Researcher: A phenylalanine on one of the target's strands sits among glycine-rich loops, with the binder's two helices lying across it. The target is a plasmid stabilization protein from Bdellovibrionales, possibly just one domain, and the binder is a 77-residue miniprotein.

Target: MEAFGVQESDQFKFQMEEAILWLYSHNLEQSQEFADKKYLELQHEVNSLKNHLQRNPRMGQADDVSGIRRFPLYGGRFLATWLIIDAQKSVVLLEFIDSKYPKQMREFQMTVDPDDDGE

Starting binder: SELLEKAKKAYDEVKKVEDALFKALENFMYMIDDFSADDPEYYEHKEAMKEVQELYFEYASILEILDDLIEKLEAAQ

Backbone model:
């Protein structure tokens, strides 16, 4: 069985940072240590998904039109999406979306002067 | 040919289980209405979903193996 390379797009990395910021904003009131624990839990789930995608990139639910696949993480709070590039034997993680508040954190970052993803 | 037919049947049965597990994962998403990071009920919710995710991963891996087998059997015909 062949393994696929798993890569993160700049958008996925940006949205991961947004999710981490959200986690800290809600958990630092208890303690730095508690917030760090929640961050590590998120990282573990993302790393687990990436490991599974190396051998099973066709898991998750595919959109019938775009072929973009999705999988819920962290109790269903976040959605990871990806596209398979068969010719390169690679998976590109595209987005890391907050399923409850998908646009609010991202729109705030983009409005405040988002670092140009294509700059 | 008989092995190919059995492999396809096995794929279909495992796929039914994988689909049910994915639907369960989607239901966990619907259960997040008022999320608080400090909520003990959210922790139990997240741990329960993690158990379903791990089962889903196991079944998805079985389907990948069966898909490879079916592909090879079809190429041999």
């Amino acid at each position: 069985m062949e393994a696929f390379g798993v890569q993160e797009s700049d958008q996925f990395k940006f949205q991961m940072e947004e999710a981490i910021l959200w986690l800290y904003s809600h958990n630092l009131e208890q303690s730095q240590e508690f917030a760090d624990k929640k961050y590590l839990e998120l990282q573990h789930e993302v790393n687990s998904l990436k490991n599974h995608l190396q051998r099973n990139p066709r898991m998750g639910q595919a959109d019938d039109v775009s072929g973009i696949r999705r999988f819920p993480l962290y109790g269903g709070r976040f959605l990871a999406t990806w596209l398979i590039i068969d010719a390169q034997k690679s998976v590109v993680l595209l987005e890391f979306i907050d399923s409850k508040y998908p646009k609010q954190m991202r729109e705030f970052q983009m409005t405040v002067d988002p670092d140009d993803d294509g700059e | 040919s008989e092995l190919l037919e059995k492999a396809k049947k096995a794929y279909d049965e495992v796929k039914k289980v994988e689909d049910a597990l994915f639907k369960a994962l989607e239901n966990f998403m619907y259960m997040i209405d008022d999320f608080s990071a400090d909520d003990p009920e959210y922790y139990e919710h997240k741990e329960a979903m993690k158990e379903v995710q791990e089962l889903y991963f196991e079944y998805a891996s079985i389907l990948e193996i069966l898909d490879d087998l079916i592909e090879k059997l079809e190429a041999a015909q």

How should I read the results?

Modeller: The structures and binding effects are all computed, and only experiments could confirm them. Mutated residues belong to the binder, and the partners they touch belong to the target.

Researcher: The first round is F57Y, on the second helix. Phe57 rests against His52, Met59 and Phe71.

Modeller: It ranks better and becomes the working design. Tyr57 keeps those partners and reaches Leu49, probably because the hydroxyl extends the ring while preserving its flat packing face.

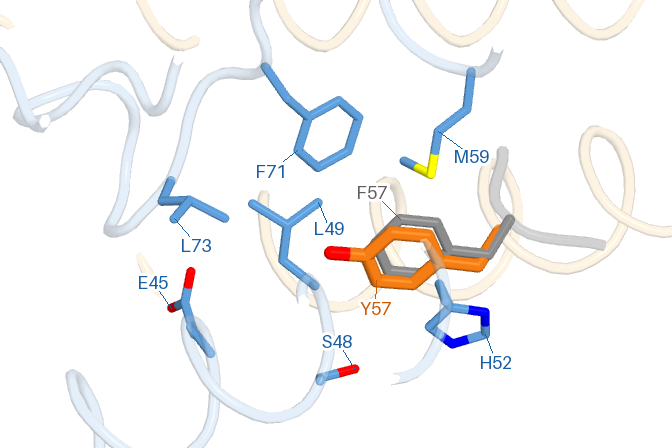
F57Y near Leu49, His52, Met59 and Phe71, with the old side chain gray, the new one orange and target residues blue. Each close-up shows one of several predicted models, with close polar atoms joined by dashes; the text counts only contacts that most of the models share.

Researcher: Next come A37P, K46R and Q53D. Ala37, in the connecting loop, touches His26. Lys46 pairs with Glu41 beside Tyr74 and Gly75. Gln53 lies on Phe71 and hydrogen-bonds to Glu45 and the Pro72 backbone.

Modeller: That design is expected to be a much weaker binder. Pro37 adds Trp22 and Arg46 adds a salt bridge to Glu45, but Asp53 loses its hydrogen bonds. A short acid near Glu45 is a plausible culprit, though untested alone.

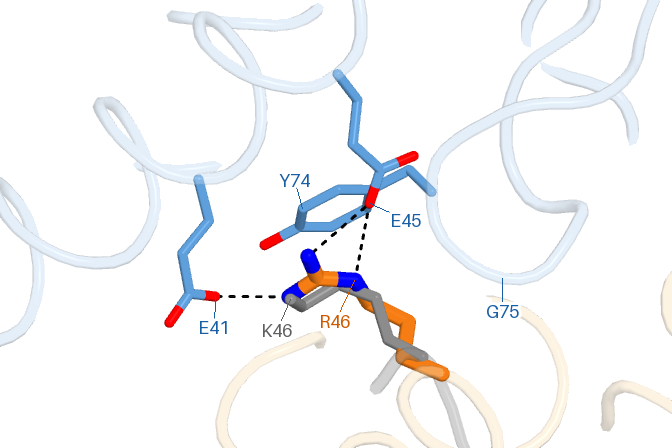
K46R beside Glu41, Glu45, Tyr74 and Gly75.

Researcher: What about A37S, Y57M and A60P? Ala37 meets His26, Tyr57 covers the patch around Met59, and Ala60 grazes Asn56 and Met59.

Modeller: They rank far worse, and the binder cannot be placed reliably. Proline may disrupt the second helix, and methionine removes a well-seated ring.

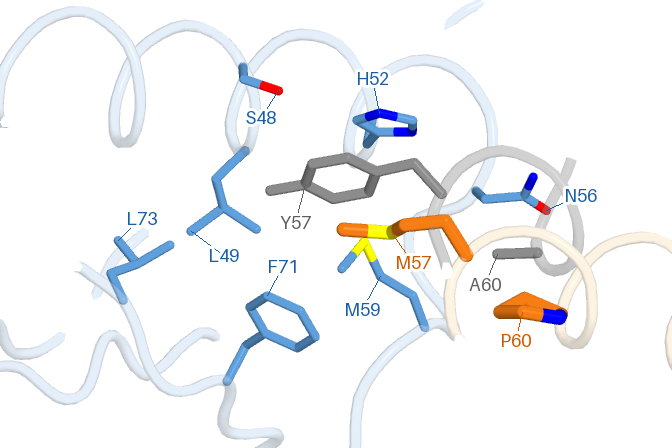
Y57M and A60P near His52, Asn56, Met59 and Phe71.

Researcher: And A37E alone, replacing that His26 contact?

Modeller: It is predicted to be tolerated, without a gain, so the working design stays. Glu37 meets Trp22 and forms salt bridges with Arg77 and Lys100. Binder Tyr42 loses Tyr74, which may offset them.

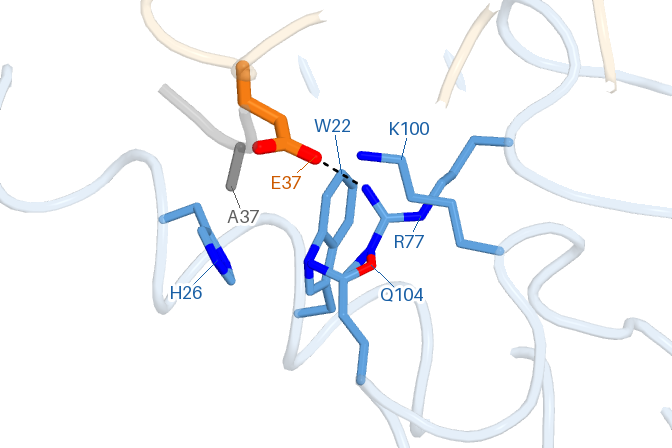
A37E among Trp22, His26, Arg77 and Lys100.

Researcher: Y42N changes that tyrosine, which leans on Tyr74 and hydrogen-bonds to its backbone.

Modeller: It ranks about the same and is not kept. Asn42 has no lasting partner, but binder Lys46 gains a hydrogen bond to Tyr74, so Tyr42 seems dispensable.

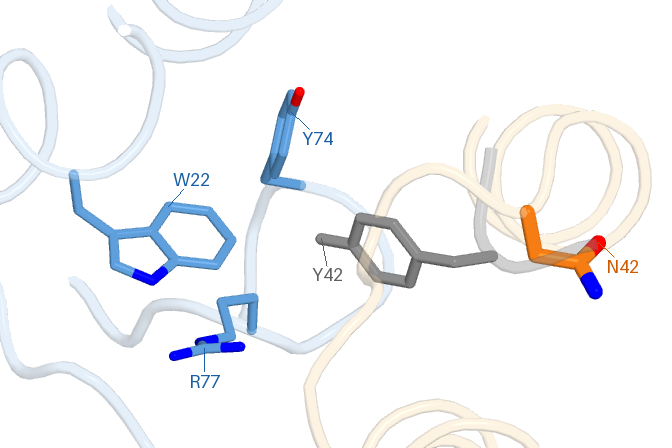
Y42N near Trp22, Tyr74 and Arg77.

Researcher: Now F22Y, Y42M and Y56W. Phe22, on the first helix, covers Gly60, Gln61, Phe71 and Pro72. Tyr42 touches Tyr74. Tyr56 contacts Met59 and Phe71 and hydrogen-bonds to the Gly60 backbone.

Modeller: The combination badly underperforms in silico, leaving no trustworthy arrangement of the complex. Since Tyr42 was replaceable, I suspect the enlarged rings crowd the area around Gly60.

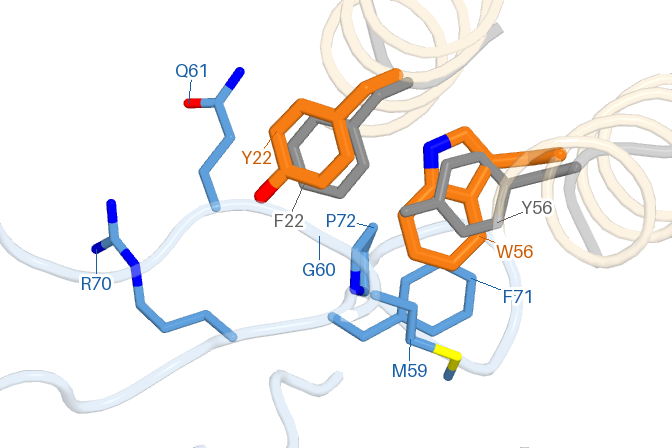
F22Y and Y56W around Gly60, Gln61, Phe71 and Pro72.

Researcher: What does M49F do? Met49 lies along Pro72, Leu73, Gly75 and Gly76.

Modeller: It is predicted to be advantageous and joins the working design. Phe49 keeps those contacts and adds Tyr74. Glycines leave the backbone exposed, which likely suits a broad, rigid ring.

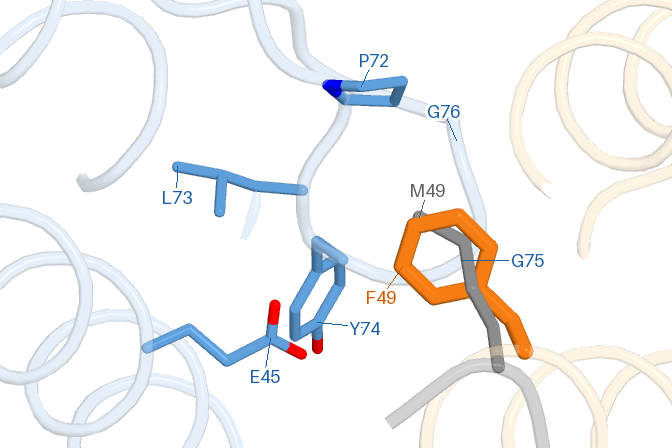
M49F against the stretch from Pro72 to Gly76.

Researcher: Then H45M, F49Y and E64N. His45 hydrogen-bonds to the Gly75 backbone, Phe49 covers that loop, and Glu64 brushes Arg55 and Asn56.

Modeller: These rank far worse, and the binder shifts. Asn64 bonds to the Arg55 backbone, but Met45 loses the target, and Tyr49 bonds to the Pro72 backbone while covering only Gly75. Loosening the hold on this loop probably costs more than the new bonds repay.

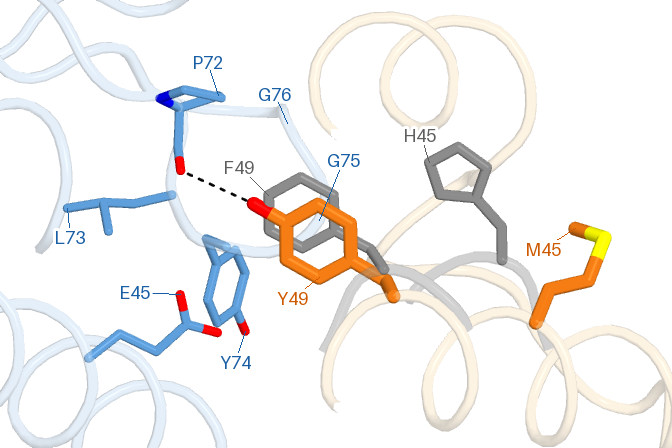
F49Y and H45M beside Pro72, Tyr74 and Gly75.

Researcher: How about K46S? Lys46 pairs with Glu41 and hydrogen-bonds to Tyr74, but sits near the positive Lys38.

Modeller: The ranking hardly moves, and lysine stays. Ser46 makes no stable contact, so lost attraction and relieved repulsion may roughly cancel.

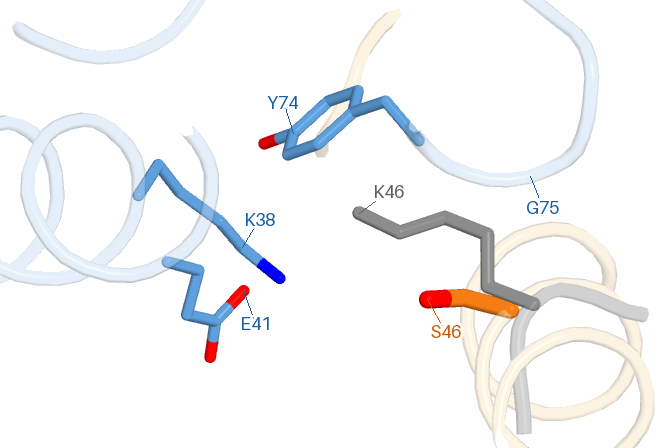
K46S near Lys38, Glu41 and Tyr74.

Researcher: Take F28L, K46F and Y56Q. Phe28 skims Gly75, Lys46 holds Glu41 and Tyr74, and Tyr56 spans Met59, Gly60 and Phe71.

Modeller: The result is expected to be a far weaker binder. Leu28 is out of contact, Phe46 rests on Tyr74 and Gly75, and Gln56 retains only Phe71. Losing the ring and its Gly60 bond may matter, as may losing Phe28.

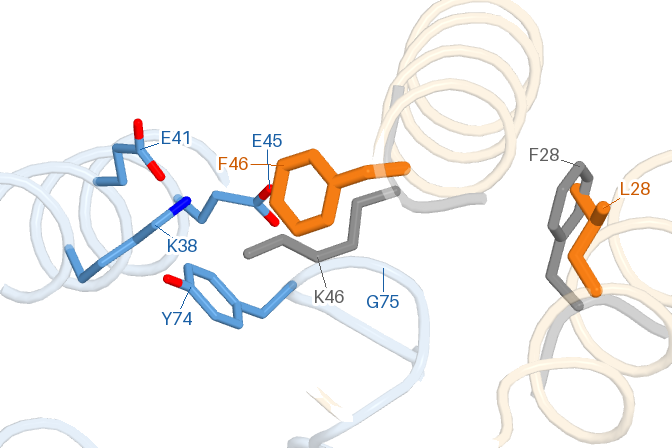
K46F and F28L near Glu41, Tyr74 and Gly75.

Researcher: And I32V, A37E and S61D? Ile32 touches Arg77, Ala37 now has no regular partner, and Ser61 just reaches His52.

Modeller: Together they outperform the working design in silico, and all are carried forward. Val32 keeps Arg77, Glu37 meets Asn27 and hydrogen-bonds to Tyr74, and Asp61 pairs with Arg55. That charge pairing is an attractive explanation, as A37E alone was neutral earlier, but it is not isolated.

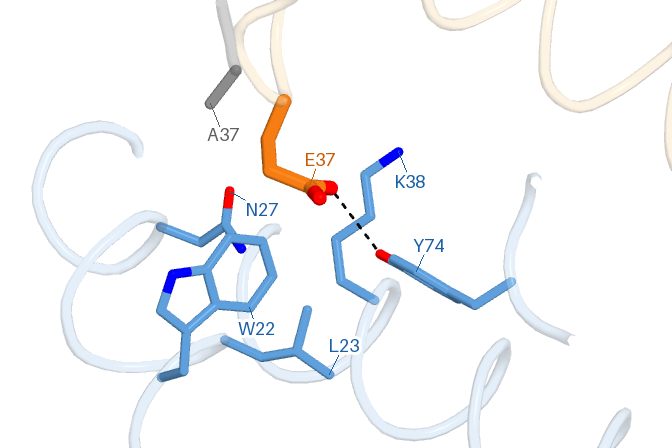
A37E near Asn27 and Tyr74, with the old binder laid onto the new pose.

Researcher: Next are D19A, M29Q and Y57R. Asp19 has no settled contact, Met29 lies on Pro72, Gly76 and Leu79, and Tyr57 on His52, Met59 and Phe71.

Modeller: They rank worse. Ala19 stays unengaged, Gln29 touches Gly76 and Ser99, and Arg57 bonds to the Ser48 backbone but gives up Met59. Polar replacements seem poor substitutes for the lost hydrophobic packing.

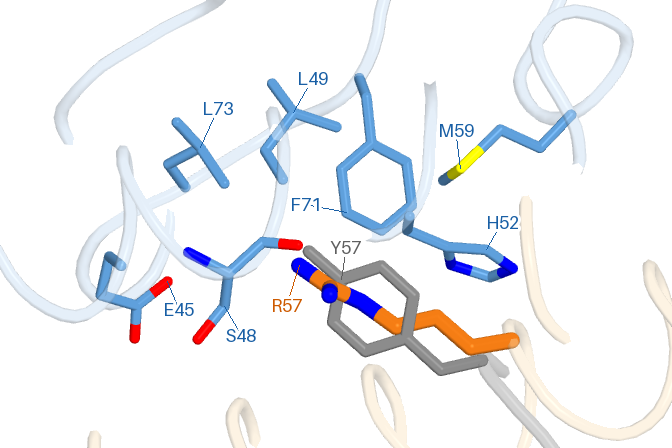
Y57R near Ser48, His52, Met59 and Phe71.

Researcher: What of L25Q, D33G and K46L? Leu25 covers Phe71 and Pro72, Asp33 touches Lys100, and Lys46 engages Glu41 and Tyr74.

Modeller: The set is predicted to be damaging. Gln25 loses Pro72, as does binder Phe22. Gly33 scarcely reaches Lys100, and Leu46 keeps only Tyr74. Thinner coverage of Pro72 may be responsible, or glycine may loosen the helix.

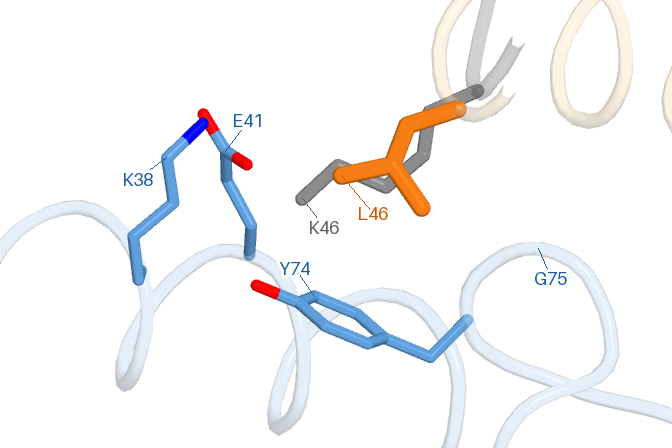
K46L beside Lys38, Glu41 and Tyr74.

Researcher: Does D19Q matter, given that Asp19 has no steady partner?

Modeller: It is predicted to be neutral and is left out. Gln19 finds no partner either, consistent with a peripheral position.

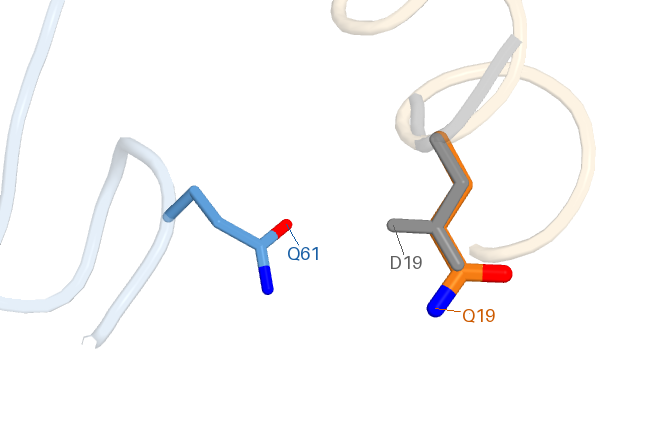
D19Q near Gln61.

Researcher: And F49L? Phe49 currently covers Pro72, Leu73, Gly75 and Gly76.

Modeller: That mutation alone ranks far worse. Leu49 reaches only Gly75, and binder Phe22 loses Arg70 and Pro72. Hydrophobicity is apparently not enough: branched leucine seems unable to span what methionine and phenylalanine do.

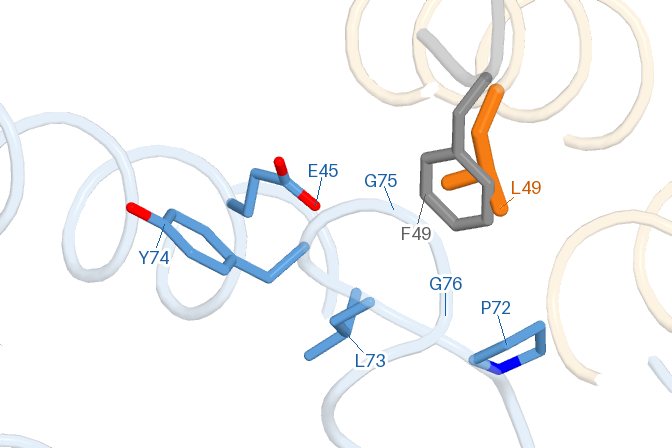
F49L beside Pro72, Leu73, Gly75 and Gly76.

Researcher: Consider D33A, F35L and A60V. Asp33 touches Lys100, Phe35 in the loop has no consistent partner, and the Ala60 backbone hydrogen-bonds to Asn56.

Modeller: This is expected to be a stronger binder and becomes the working design. Ala33 only grazes Lys100, the Leu35 backbone bonds to it, and Val60 nestles against Asn56 and Met59. Binder Glu37 and Glu64 gain salt bridges to Arg77 and Arg55. Valine may fill spare room, but the credit belongs to the group.

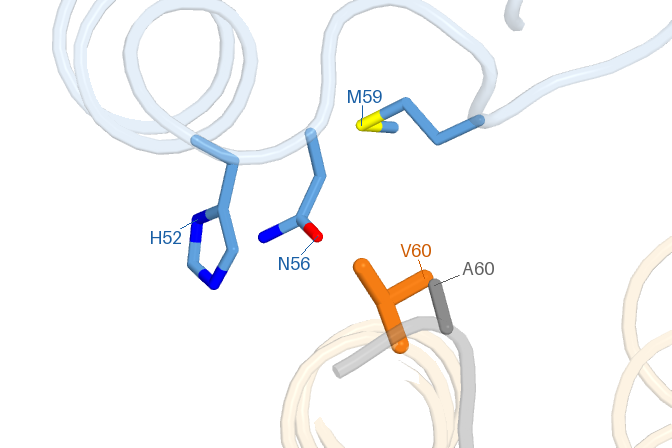
A60V near His52, Asn56 and Met59.

Researcher: Now F28L, K46S and E64A. Phe28 skims Gly75, Lys46 holds Glu41 and Tyr74, and Glu64 bonds with Arg55 and Asn56.

Modeller: They are predicted to be very damaging. The new side chains make glancing contact at most, and binder His45 loses Gly75. K46S was tolerated earlier, so suspicion falls on the lost Glu64 bonds or on Phe28, which may brace His45.

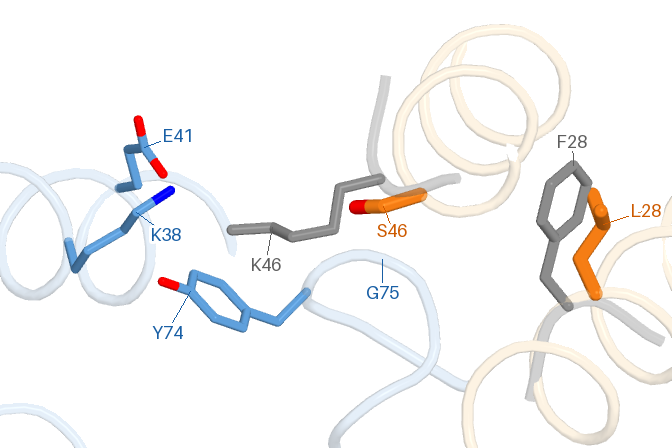
K46S and F28L near Glu41, Tyr74 and Gly75.

Researcher: What about V32D, K46S and Y57D? Val32 lightly touches the Gly75 to Arg77 stretch, Ser99 and Lys100. Lys46 holds Glu41 and Tyr74, and Tyr57 covers His52, Met59 and Phe71.

Modeller: The design underperforms heavily in silico, and the binder moves. Asp32 and Ser46 are disengaged, and Asp57 keeps only His52. A short, charged side chain probably cannot cover Met59 and Phe71.

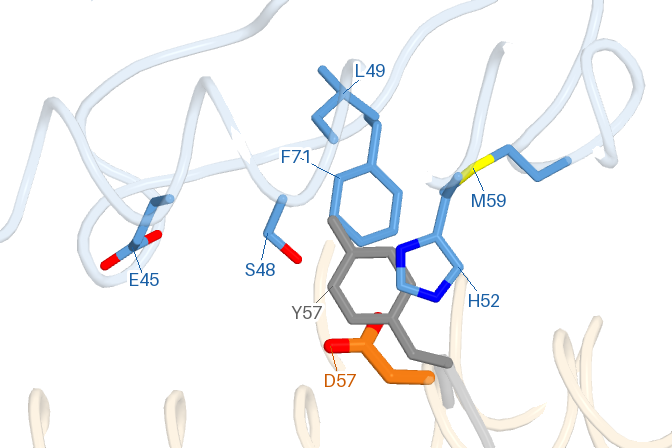
Y57D near His52, Met59 and Phe71.

Researcher: And F28R, A33D and Y56A? Phe28 grazes Gly75, Ala33 grazes Lys100, and Tyr56 lies on Phe71 while bonding to the Gly60 backbone.

Modeller: They rank worse. Arg28 still just skims Gly75 and the Asp33 backbone bonds to Lys100, but Ala56 loses the target. Binder Lys15 and Glu18 take up bonds to Gly60, which apparently do not make up for the changes.

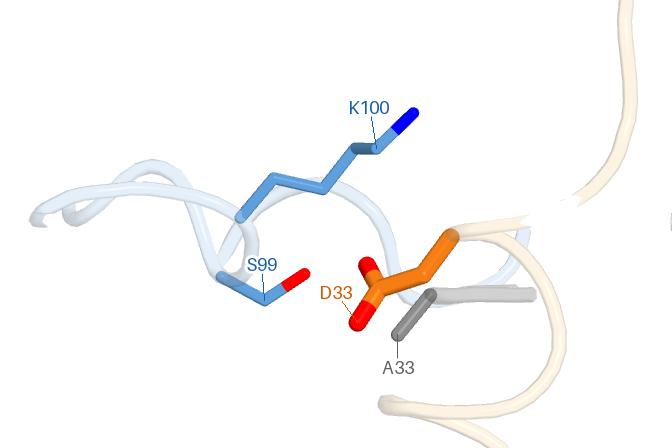
A33D beside Ser99 and Lys100.

Researcher: Which design comes out best overall?

Modeller: The one carrying I32V, D33A, F35L, A37E, M49F, F57Y, A60V and S61D. It ranks far better than the start, with a confidently predicted interface.

Final binder: SELLEKAKKAYDEVKKVEDALFKALENFMYMVADLSEDDPEYYEHKEAFKEVQELYYEYVDILEILDDLIEKLEAAQ

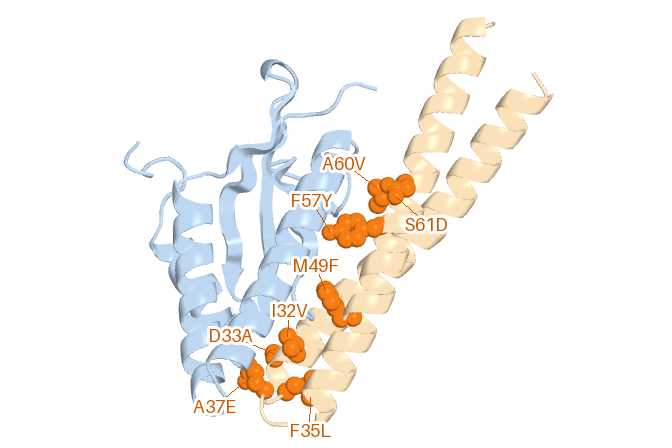
The final complex, with the target pale blue, the binder pale orange and side chains that differ from the start as orange spheres.

Researcher: So what does this target want from a binder?

Modeller: The predictions favor aromatic and hydrophobic cover over target Met59, Phe71, Pro72 and the Gly75 loop. Binder Phe49 and Tyr57 have the clearest support, from single mutations. Phe22, Leu25, Met29, Tyr56 and Val60 complete the packing, though their evidence comes from grouped changes.

Around that, the modelled interface uses binder His45, Gln53 and Tyr56 to hydrogen-bond to the target backbone. Acids meet the basic rim: binder Glu26 with Arg70, Glu37 with Arg77 and Lys100, and Asp61 and Glu64 with Arg55. Binder positions 19, 42 and 46 each tolerate the polar replacement tried alone.

The predictions argue against leucine at 49 and, less directly, against removing the rings at 28, 56 or 57, enlarging those at 22 and 56 together, or placing proline in the second helix. Extra salt bridges rarely seem to repay lost packing.